Side-chain changes in an antibody Fv modelled against 5-carboxymethyl-2-hydroxymuconate delta-isomerase

The starting design is an antibody Fv that sits mainly on loops of its target, 5-carboxymethyl-2-hydroxymuconate delta-isomerase from Pseudomonadota. All structures and binding effects described here are computed, not measured, and may be mistaken.

Target sequence: MPNVIIEVSHDHLISQPDNLLARVNDTLWQSGNFKLQSDIKSRIYYPNHALVGLTDSGDEAFVMAHFYLMPGRDDATIQSLAQRIADAIKAHLQQFESEVPVGSLQICVNSTTLSANYVKQYVEFK

Starting design: VH: QVQLQQSGPELVKPGVSVKISCKASGYNFTRFQMYWVKQRPGQGLEWIGWIYPKDGKTKYNEKFKGKATLTADTSSSTASMQLSSLTSEDSAVYFCARLRLLARLYWGQGTSVTVSS VL: DIVLTQSPASLAVSLGQRATISCRASESLQGKRYTTLNWYQQKPGQPPKLLIYRASNLESGIPARFSGSGSRTDFTLTINPVEADDVATYYCQQLDLKTSTFGSGTKLEIK

Modelled complex:
Amino acid sequence: MPNVIIEVSHDHLISQPDNLLARVNDTLWQSGNFKLQSDIKSRIYYPNHALVGLTDSGDEAFVMAHFYLMPGRDDATIQSLAQRIADAIKAHLQQFESEVPVGSLQICVNSTTLSANYVKQYVEFK
Amino acid sequence: QVQLQQSGPELVKPGVSVKISCKASGYNFTRFQMYWVKQRPGQGLEWIGWIYPKDGKTKYNEKFKGKATLTADTSSSTASMQLSSLTSEDSAVYFCARLRLLARLYWGQGTSVTVSS
Amino acid sequence: DIVLTQSPASLAVSLGQRATISCRASESLQGKRYTTLNWYQQKPGQPPKLLIYRASNLESGIPARFSGSGSRTDFTLTINPVEADDVATYYCQQLDLKTSTFGSGTKLEIK
């Protein structure tokens, strides 16, 4: 842990998705809150259908990031990490803004602290 | 609601230039690429290029480089296309079209340009 | 440059029957997540009207008797059943946010 699942409402909105994922992982790493770089895992998903509000305006979109981490951090730290993710997504979208044909786009980050029932194993192939 | 109002018909002589306009309303003009498309009488559609009004970035179909020049005036929410060195091959209806989500377009009503020899 | 070849150039179909229009691309239009092919209807004196986007998605407000299918290089627009209001020219379009190209068009008539 941590894990970031990034849901993007429309599959053409993210230019250079590998660079976005690298930016997200880097901002989490640079926060000083994680011990191993390889523990930080991120991915992008696209729903088959998405709607903003009650009617399809044709110009609205969203990014919903689900941020999972181990317990033990205070709320201020969790909020700061969530804000770093939001800022990284925003900066990436602004870098490629001409390829993002929206009038408005919402970036939402939800943080979830995992339970003690979390299991992690390494697999080595020698 | 998105509206694209194009300038009126043009009747022009060969060898001169013409500038046609596309006035946008109902959305933030600077945030969306504006495409331009040519349709000769009784013929199909040809993509000319697009402009991103916020910074003036353009992309042209190679066929129209040197023929078409795309500009945008953000203070008036107006995209324009200048066609130079007109010939009879330039007689057509020209459409502006605004980019939408999922790679779709909103279309203007078209501007007829007639080049008479 | 991508070339879109439509067939047939014109088509006459009886009311209530099926019309099938083909579009073949000179190279694959398959992106990582979607296909970059749209279908339009155009009546004289009007701009093109979007029917189908990304090969098979029906645009809002378009009757379900219009459908799109195909992948990679071979695409089909189907109108079933054909109604009198469907007399028009139909175009396929490639649009990938970098460039665009259009098919040559297919004129549909009622026989």

Antibody residues carry the prefix H: or L: for the heavy or light chain and are numbered sequentially along each; unprefixed residues belong to the target. CDR-H1 and CDR-H2 face the stretch from E97 to G103, where H:F32 lies against P101, V102 and G103, and H:Y52 and H:K54 meet E97. In CDR-H3, H:R98 forms a salt bridge with D59, while H:L101 and H:L102 lie against H10 and H12. The light chain reaches D11, H12 and Y46. Each variant is built on, and compared with, the parent sequence, meaning the best design so far.

(1) Predicted affinity after H:Y52H and H:K57R stands far below that of the parent sequence. The tyrosine rests on E97 and S98 and hydrogen-bonds to E97, whereas H:K57 has no stable contact. The variant cannot be placed on the target with confidence. Losing the tyrosine is the more obvious suspect, but the two changes are not separated.

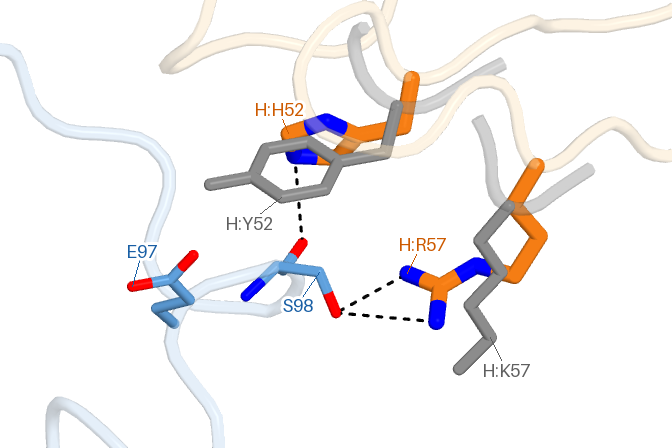
H:Y52H and H:K57R near E97 and S98, with old side chains in gray, new ones in orange and target residues in blue. Here and below, any dashes link polar atoms that lie close in one sampled model; the discussion ignores those that don't recur across predictions.

(2) The pairing of H:Y52H with H:L101A is a predicted regression. Histidine keeps none of the tyrosine's contacts, and alanine touches only G58, where leucine reaches H10, H12, L13, D59 and V102. H:L102 also loses its backbone hydrogen bond to H12. H:R100 gains a bond to the backbone of D56, but L:E59 comes close to that residue's like charge. Either smaller side chain could account for the decline.

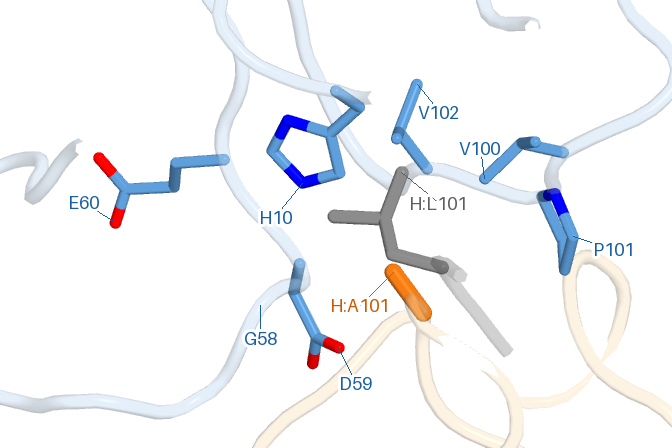
H:L101A with H10, G58 to E60 and V100 to V102.

(3) H:L101Q probably makes a worse binder, according to the prediction. Glutamine hydrogen-bonds to H10 and the backbone of G58 and still touches V102, but gives up H12, L13 and D59. H:F32 also parts from D59 and G103. The new polar bonds apparently do not repay the loss of leucine's nonpolar fit.

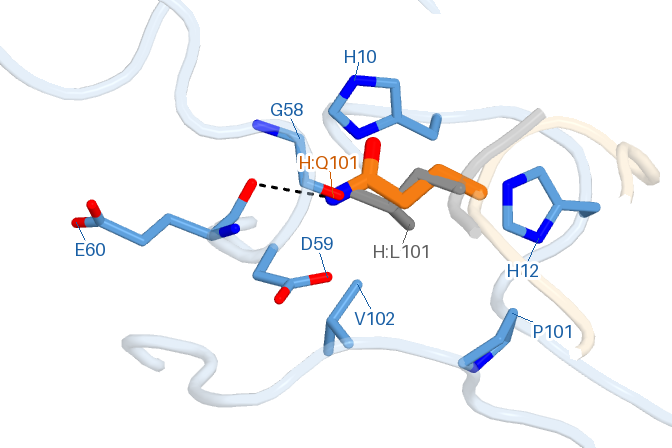
H:L101Q with H10, H12, G58 to E60, P101 and V102.

(4) For H:Y52L with H:R98K, predicted binding is much lower. No reliable arrangement of the complex emerges. Leucine removes the ring and hydroxyl that meet E97, and lysine keeps the charge that pairs with D59 but has less reach and fewer hydrogen-bond donors than arginine. Either loss may be responsible.

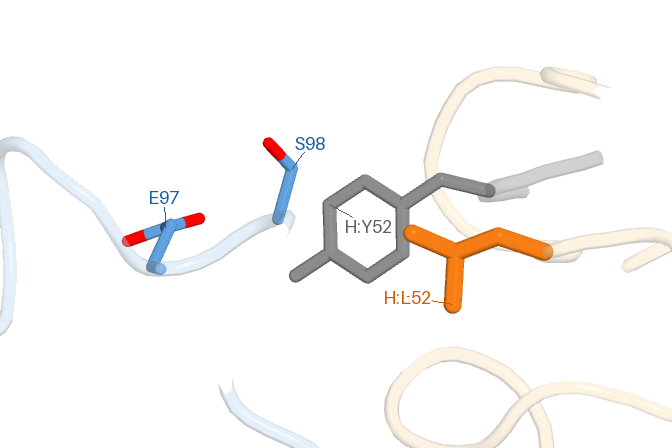
H:Y52L beside E97 and S98.

(5) Modelled affinity after H:Y106L stands about level with that of the parent sequence. The tyrosine only grazes S57, G58 and D59, and leucine makes no lasting contact, so this edge of CDR-H3 seems to contribute little. The starting design remains the parent sequence.

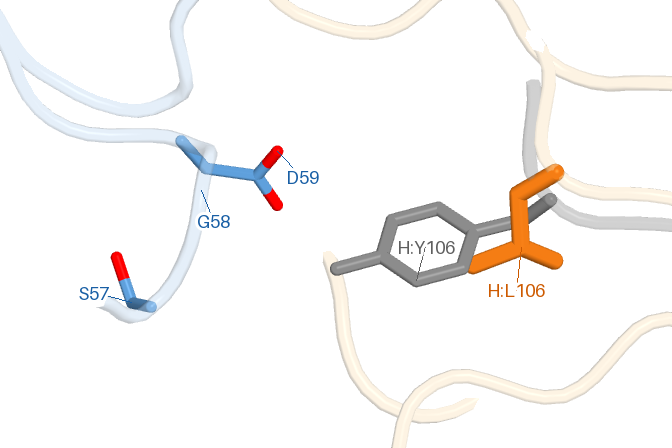
H:Y106L near S57, G58 and D59.

(6) H:L101Y is a large predicted regression. The close fit of leucine among H10, H12, L13, D59 and V102 gives way to a complex whose geometry is uncertain. Tyrosine is probably too bulky for this site. Together with the glutamine result, this points to a need for a nonpolar side chain of moderate size.

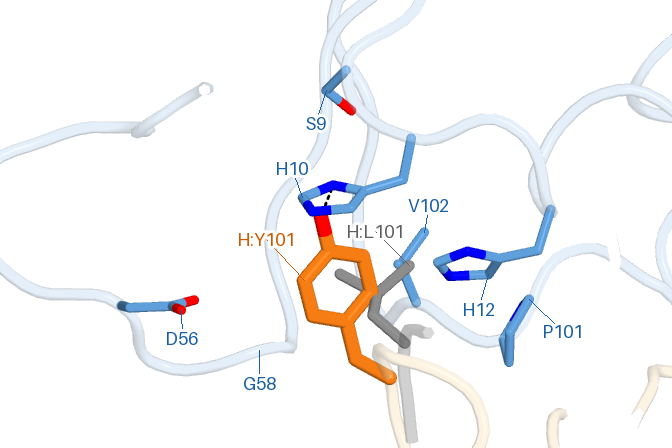
H:L101Y with S9, H10, H12, D56, G58, P101 and V102.

(7) H:K54R with H:L102H probably gives a better binder in the model. Arginine preserves the salt bridge to E97, though not lysine's packing against it. Histidine keeps the contact with H10 and the backbone hydrogen bond to H12 but no longer lies against H12, and H:Q33 settles onto S98. These small shifts do not clearly explain the gain or assign it to either change. Both enter the parent sequence.

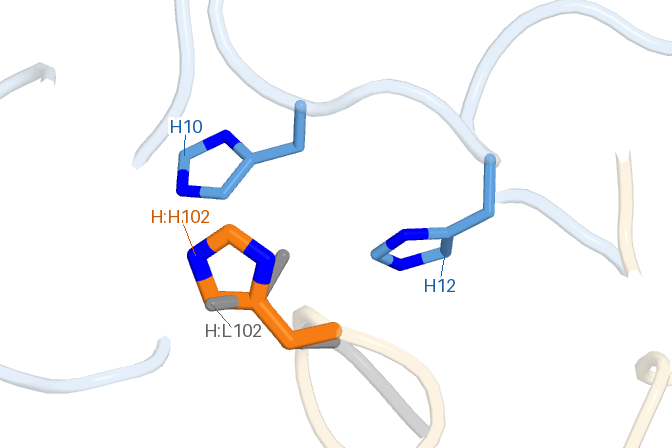
H:L102H beside H10 and H12.

(8) For H:A103L, computed binding is higher. Alanine scarcely reaches H12, whereas leucine lies against it, and L:L97 gives up its own contact with that histidine. The longer aliphatic side chain plausibly covers the imidazole ring more effectively. The change is carried forward.

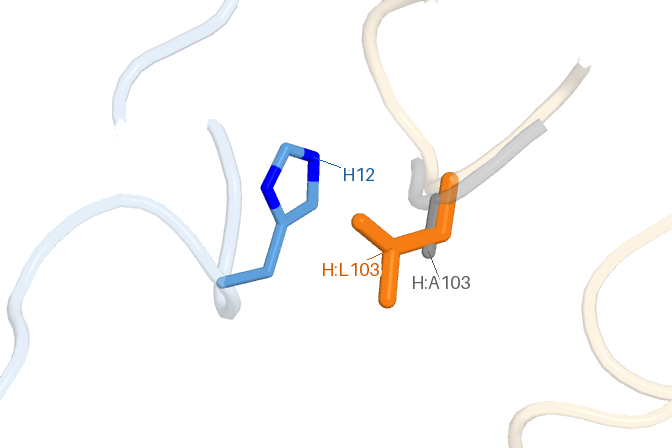
H:A103L beside H12.

(9) Expected affinity after H:R104E stands below that of the parent sequence. Neither side chain holds a contact with the target, yet the neighbouring residues rearrange. H:L101 leaves V102 for G58 and gains backbone hydrogen bonds to G58 and H12, while H:H102 loses its hold on both H10 and H12. The charge reversal may disturb CDR-H3, or may be unfavourable near the acidic D56 and D59.

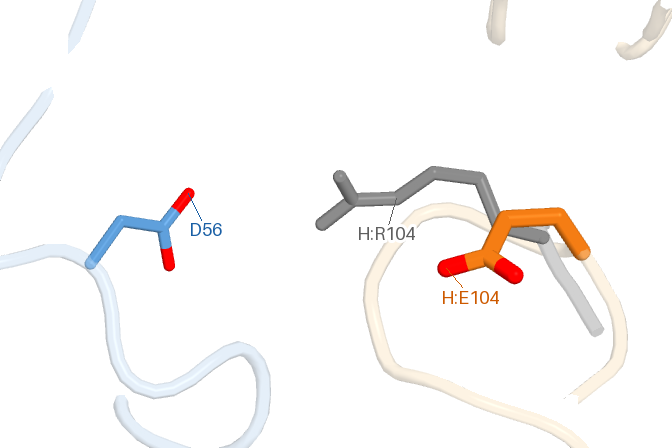
H:R104E with D56.

(10) H:Y52F with H:K57E amounts to little predicted change. Phenylalanine still rests on E97 and S98 but cannot hydrogen-bond to E97, and the new glutamate bonds to S98. Meanwhile H:R31 loses its bond to the backbone of E97, and H:D55 lies close to that residue's like charge. Gains and losses may cancel, and neither change is adopted from this variant.

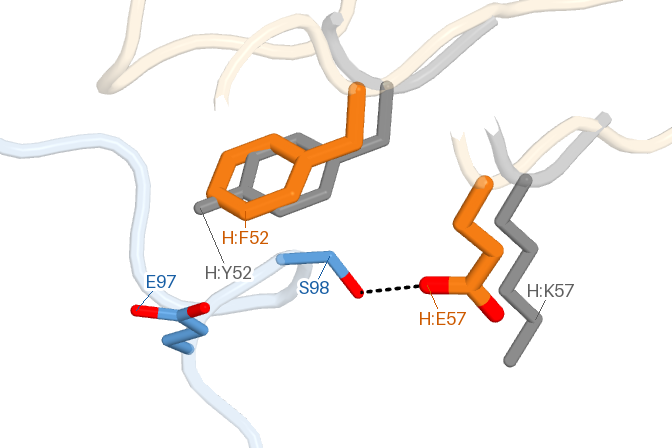
H:Y52F and H:K57E with E97 and S98.

(11) H:Y52F with H:D55N is predicted to be the better binder of variant and parent. The ring again stays on E97 and S98, and H:R31 again loses its bond to E97. Asparagine now hydrogen-bonds to E97, where aspartate has no stable contact. Since the preceding variant shares the phenylalanine, the comparison suggests a benefit from replacing an acid beside E97 with a neutral donor, although H:D55N is not tested alone. Both changes join the parent sequence.

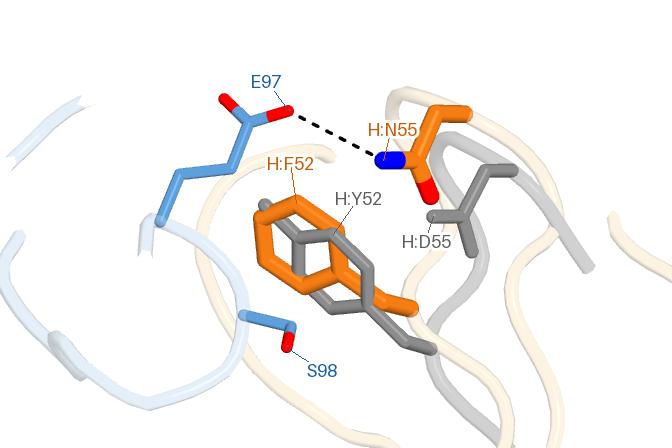
H:Y52F and H:D55N with E97 and S98.

(12) For H:F52R with H:L103F, modelled binding is much lower. The changes remove the ring lying on E97 and S98 and enlarge the side chain on H12, and the Fv no longer finds a dependable position. Arginine might seem suited to E97, but every replacement at H:52 that lacks a six-membered ring appears in a poorer variant. Crowding at H12 is also possible.

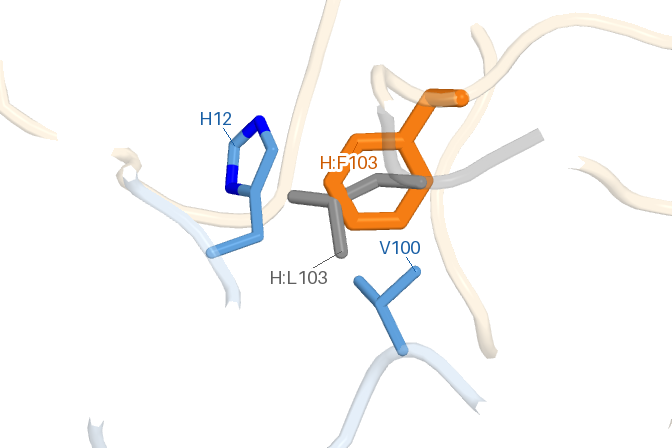
H:L103F with H12 and V100.

(13) Predicted affinity after H:Y27T and L:Y34I stands far below that of the parent sequence. Threonine, like the tyrosine before it, only brushes D59. Isoleucine keeps the contact with H12 but loses D11, and H:L101 parts from L13. These modest losses do not account well for so large a fall.

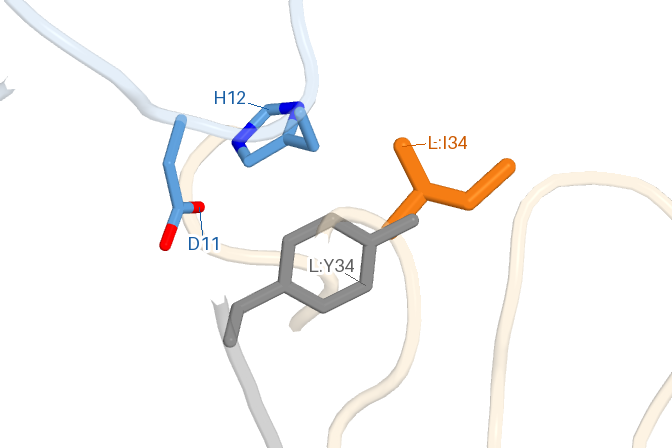
L:Y34I with D11 and H12, the old binder laid onto the new pose.

(14) H:Q33R with H:K57E leaves the prediction essentially unchanged. Arginine retains glutamine's hydrogen bond to the backbone of S98, adds further contact with that serine and forms a salt bridge with E99. The glutamate also bonds to S98, which lysine hardly reaches, and L:Y34 shifts from D11 to I14 and S15. The added polar contacts may merely offset the cost of displacing water, and the parent sequence is retained.

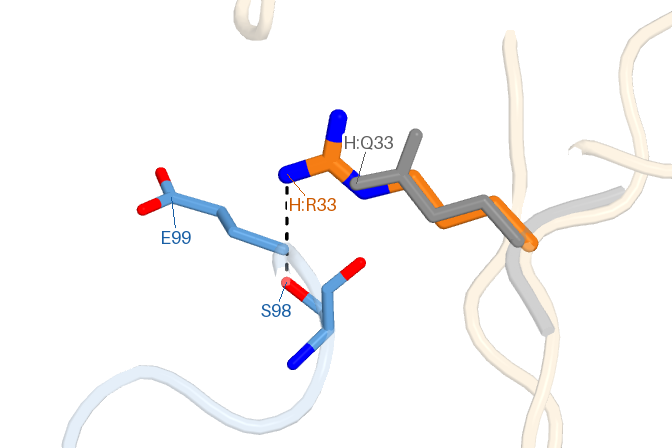
H:Q33R beside S98 and E99.

(15) H:R31F with H:L101Y probably makes a much worse binder, on the computed evidence. Phenylalanine cannot supply arginine's hydrogen bonds to the backbone of V100 and V102, and tyrosine replaces the leucine lying on H10, L13, D59 and V102. The placement of the Fv becomes uncertain. Because H:L101Y does this by itself in variant 6, little can be concluded about H:R31F.

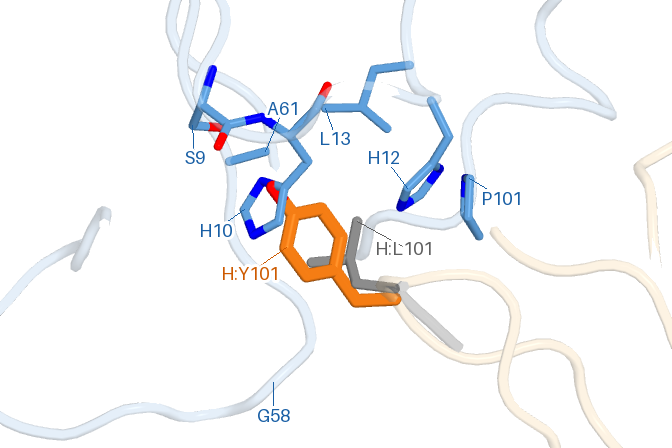
H:L101Y with S9, H10, H12, L13, G58, A61 and P101, the variant laid onto the earlier design's pose.

(16) For L:R33G with L:Y34V, predicted binding is steady, and the parent sequence is kept. Glycine abandons arginine's contacts with D11 and Y46, and valine keeps H12 but not D11. These CDR-L1 contacts therefore appear dispensable. Since valine and isoleucine behave alike here, suspicion for variant 13 shifts toward H:Y27T, perhaps through the shape of CDR-H1, though no variant isolates it.

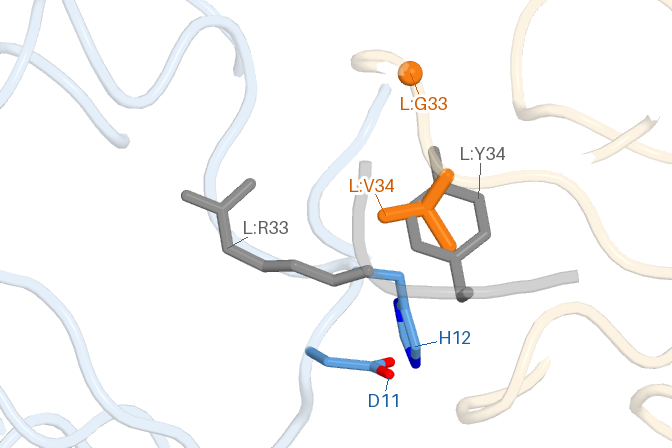
L:Y34V and L:R33G with D11 and H12, the old binder laid onto the new pose.

(17) Computed affinity after L:G31K stands about level with that of the parent sequence. Neither glycine nor lysine engages the target in a sustained way, so the added charge presumably faces solvent. The change is not kept.

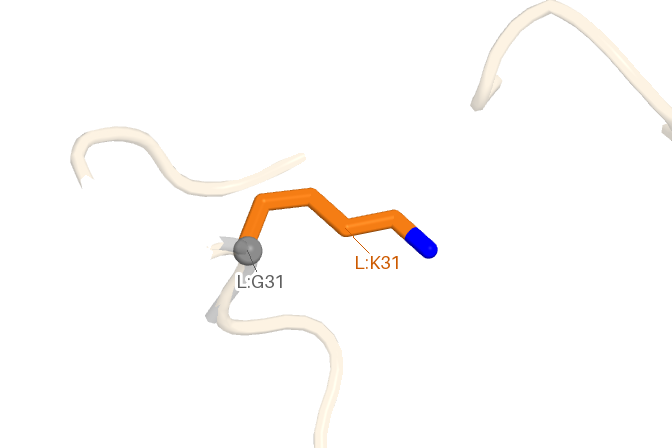
L:G31K, with no target residue close enough to be drawn.

The best design overall is variant 11, which carries H:Y52F, H:K54R, H:D55N, H:L102H and H:A103L. It has a confidently modelled interface and is predicted to bind far better than the starting design.

Final design: VH: QVQLQQSGPELVKPGVSVKISCKASGYNFTRFQMYWVKQRPGQGLEWIGWIFPRNGKTKYNEKFKGKATLTADTSSSTASMQLSSLTSEDSAVYFCARLRLHLRLYWGQGTSVTVSS VL: DIVLTQSPASLAVSLGQRATISCRASESLQGKRYTTLNWYQQKPGQPPKLLIYRASNLESGIPARFSGSGSRTDFTLTINPVEADDVATYYCQQLDLKTSTFGSGTKLEIK

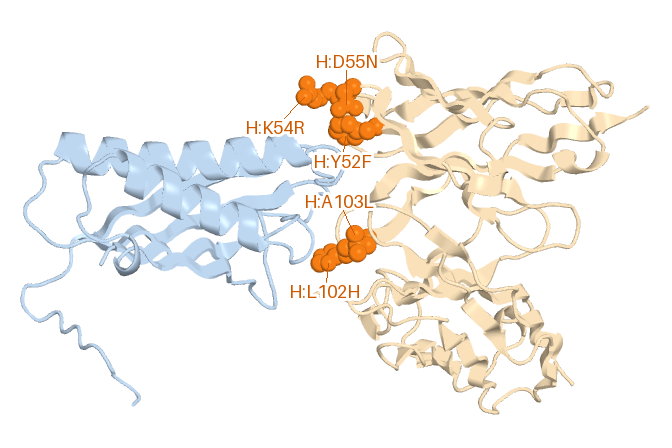
The whole final complex, with the target in pale blue, the binder in pale orange and side chains that differ from the start as orange spheres.

The predictions favor a binder that holds this target chiefly through its heavy chain. In CDR-H3 they favor leucine at H:101, set among H10, L13, D59 and V102, and leucine at H:103 to cover H12, with histidine at H:102 maintaining a backbone hydrogen bond to H12. Around E97 they favor a six-membered aromatic ring at H:52, whose hydroxyl seems optional, a positive charge at H:54 and a neutral hydrogen-bond donor at H:55, although the evidence here comes from paired changes. The best design also keeps H:R98 against D59, H:F32 on P101 to G103 and H:R31 bonded to the target backbone, none of which is tested alone.

The predictions disfavor a polar or bulky side chain at H:101 and an acid at H:104. Less certainly, they argue against giving up the ring at H:27 or H:52, or enlarging H:103 to phenylalanine. Extra polar contacts with S98 and E99 bring no evident gain, and H:106, L:31, L:33 and L:34 appear to leave room for variation.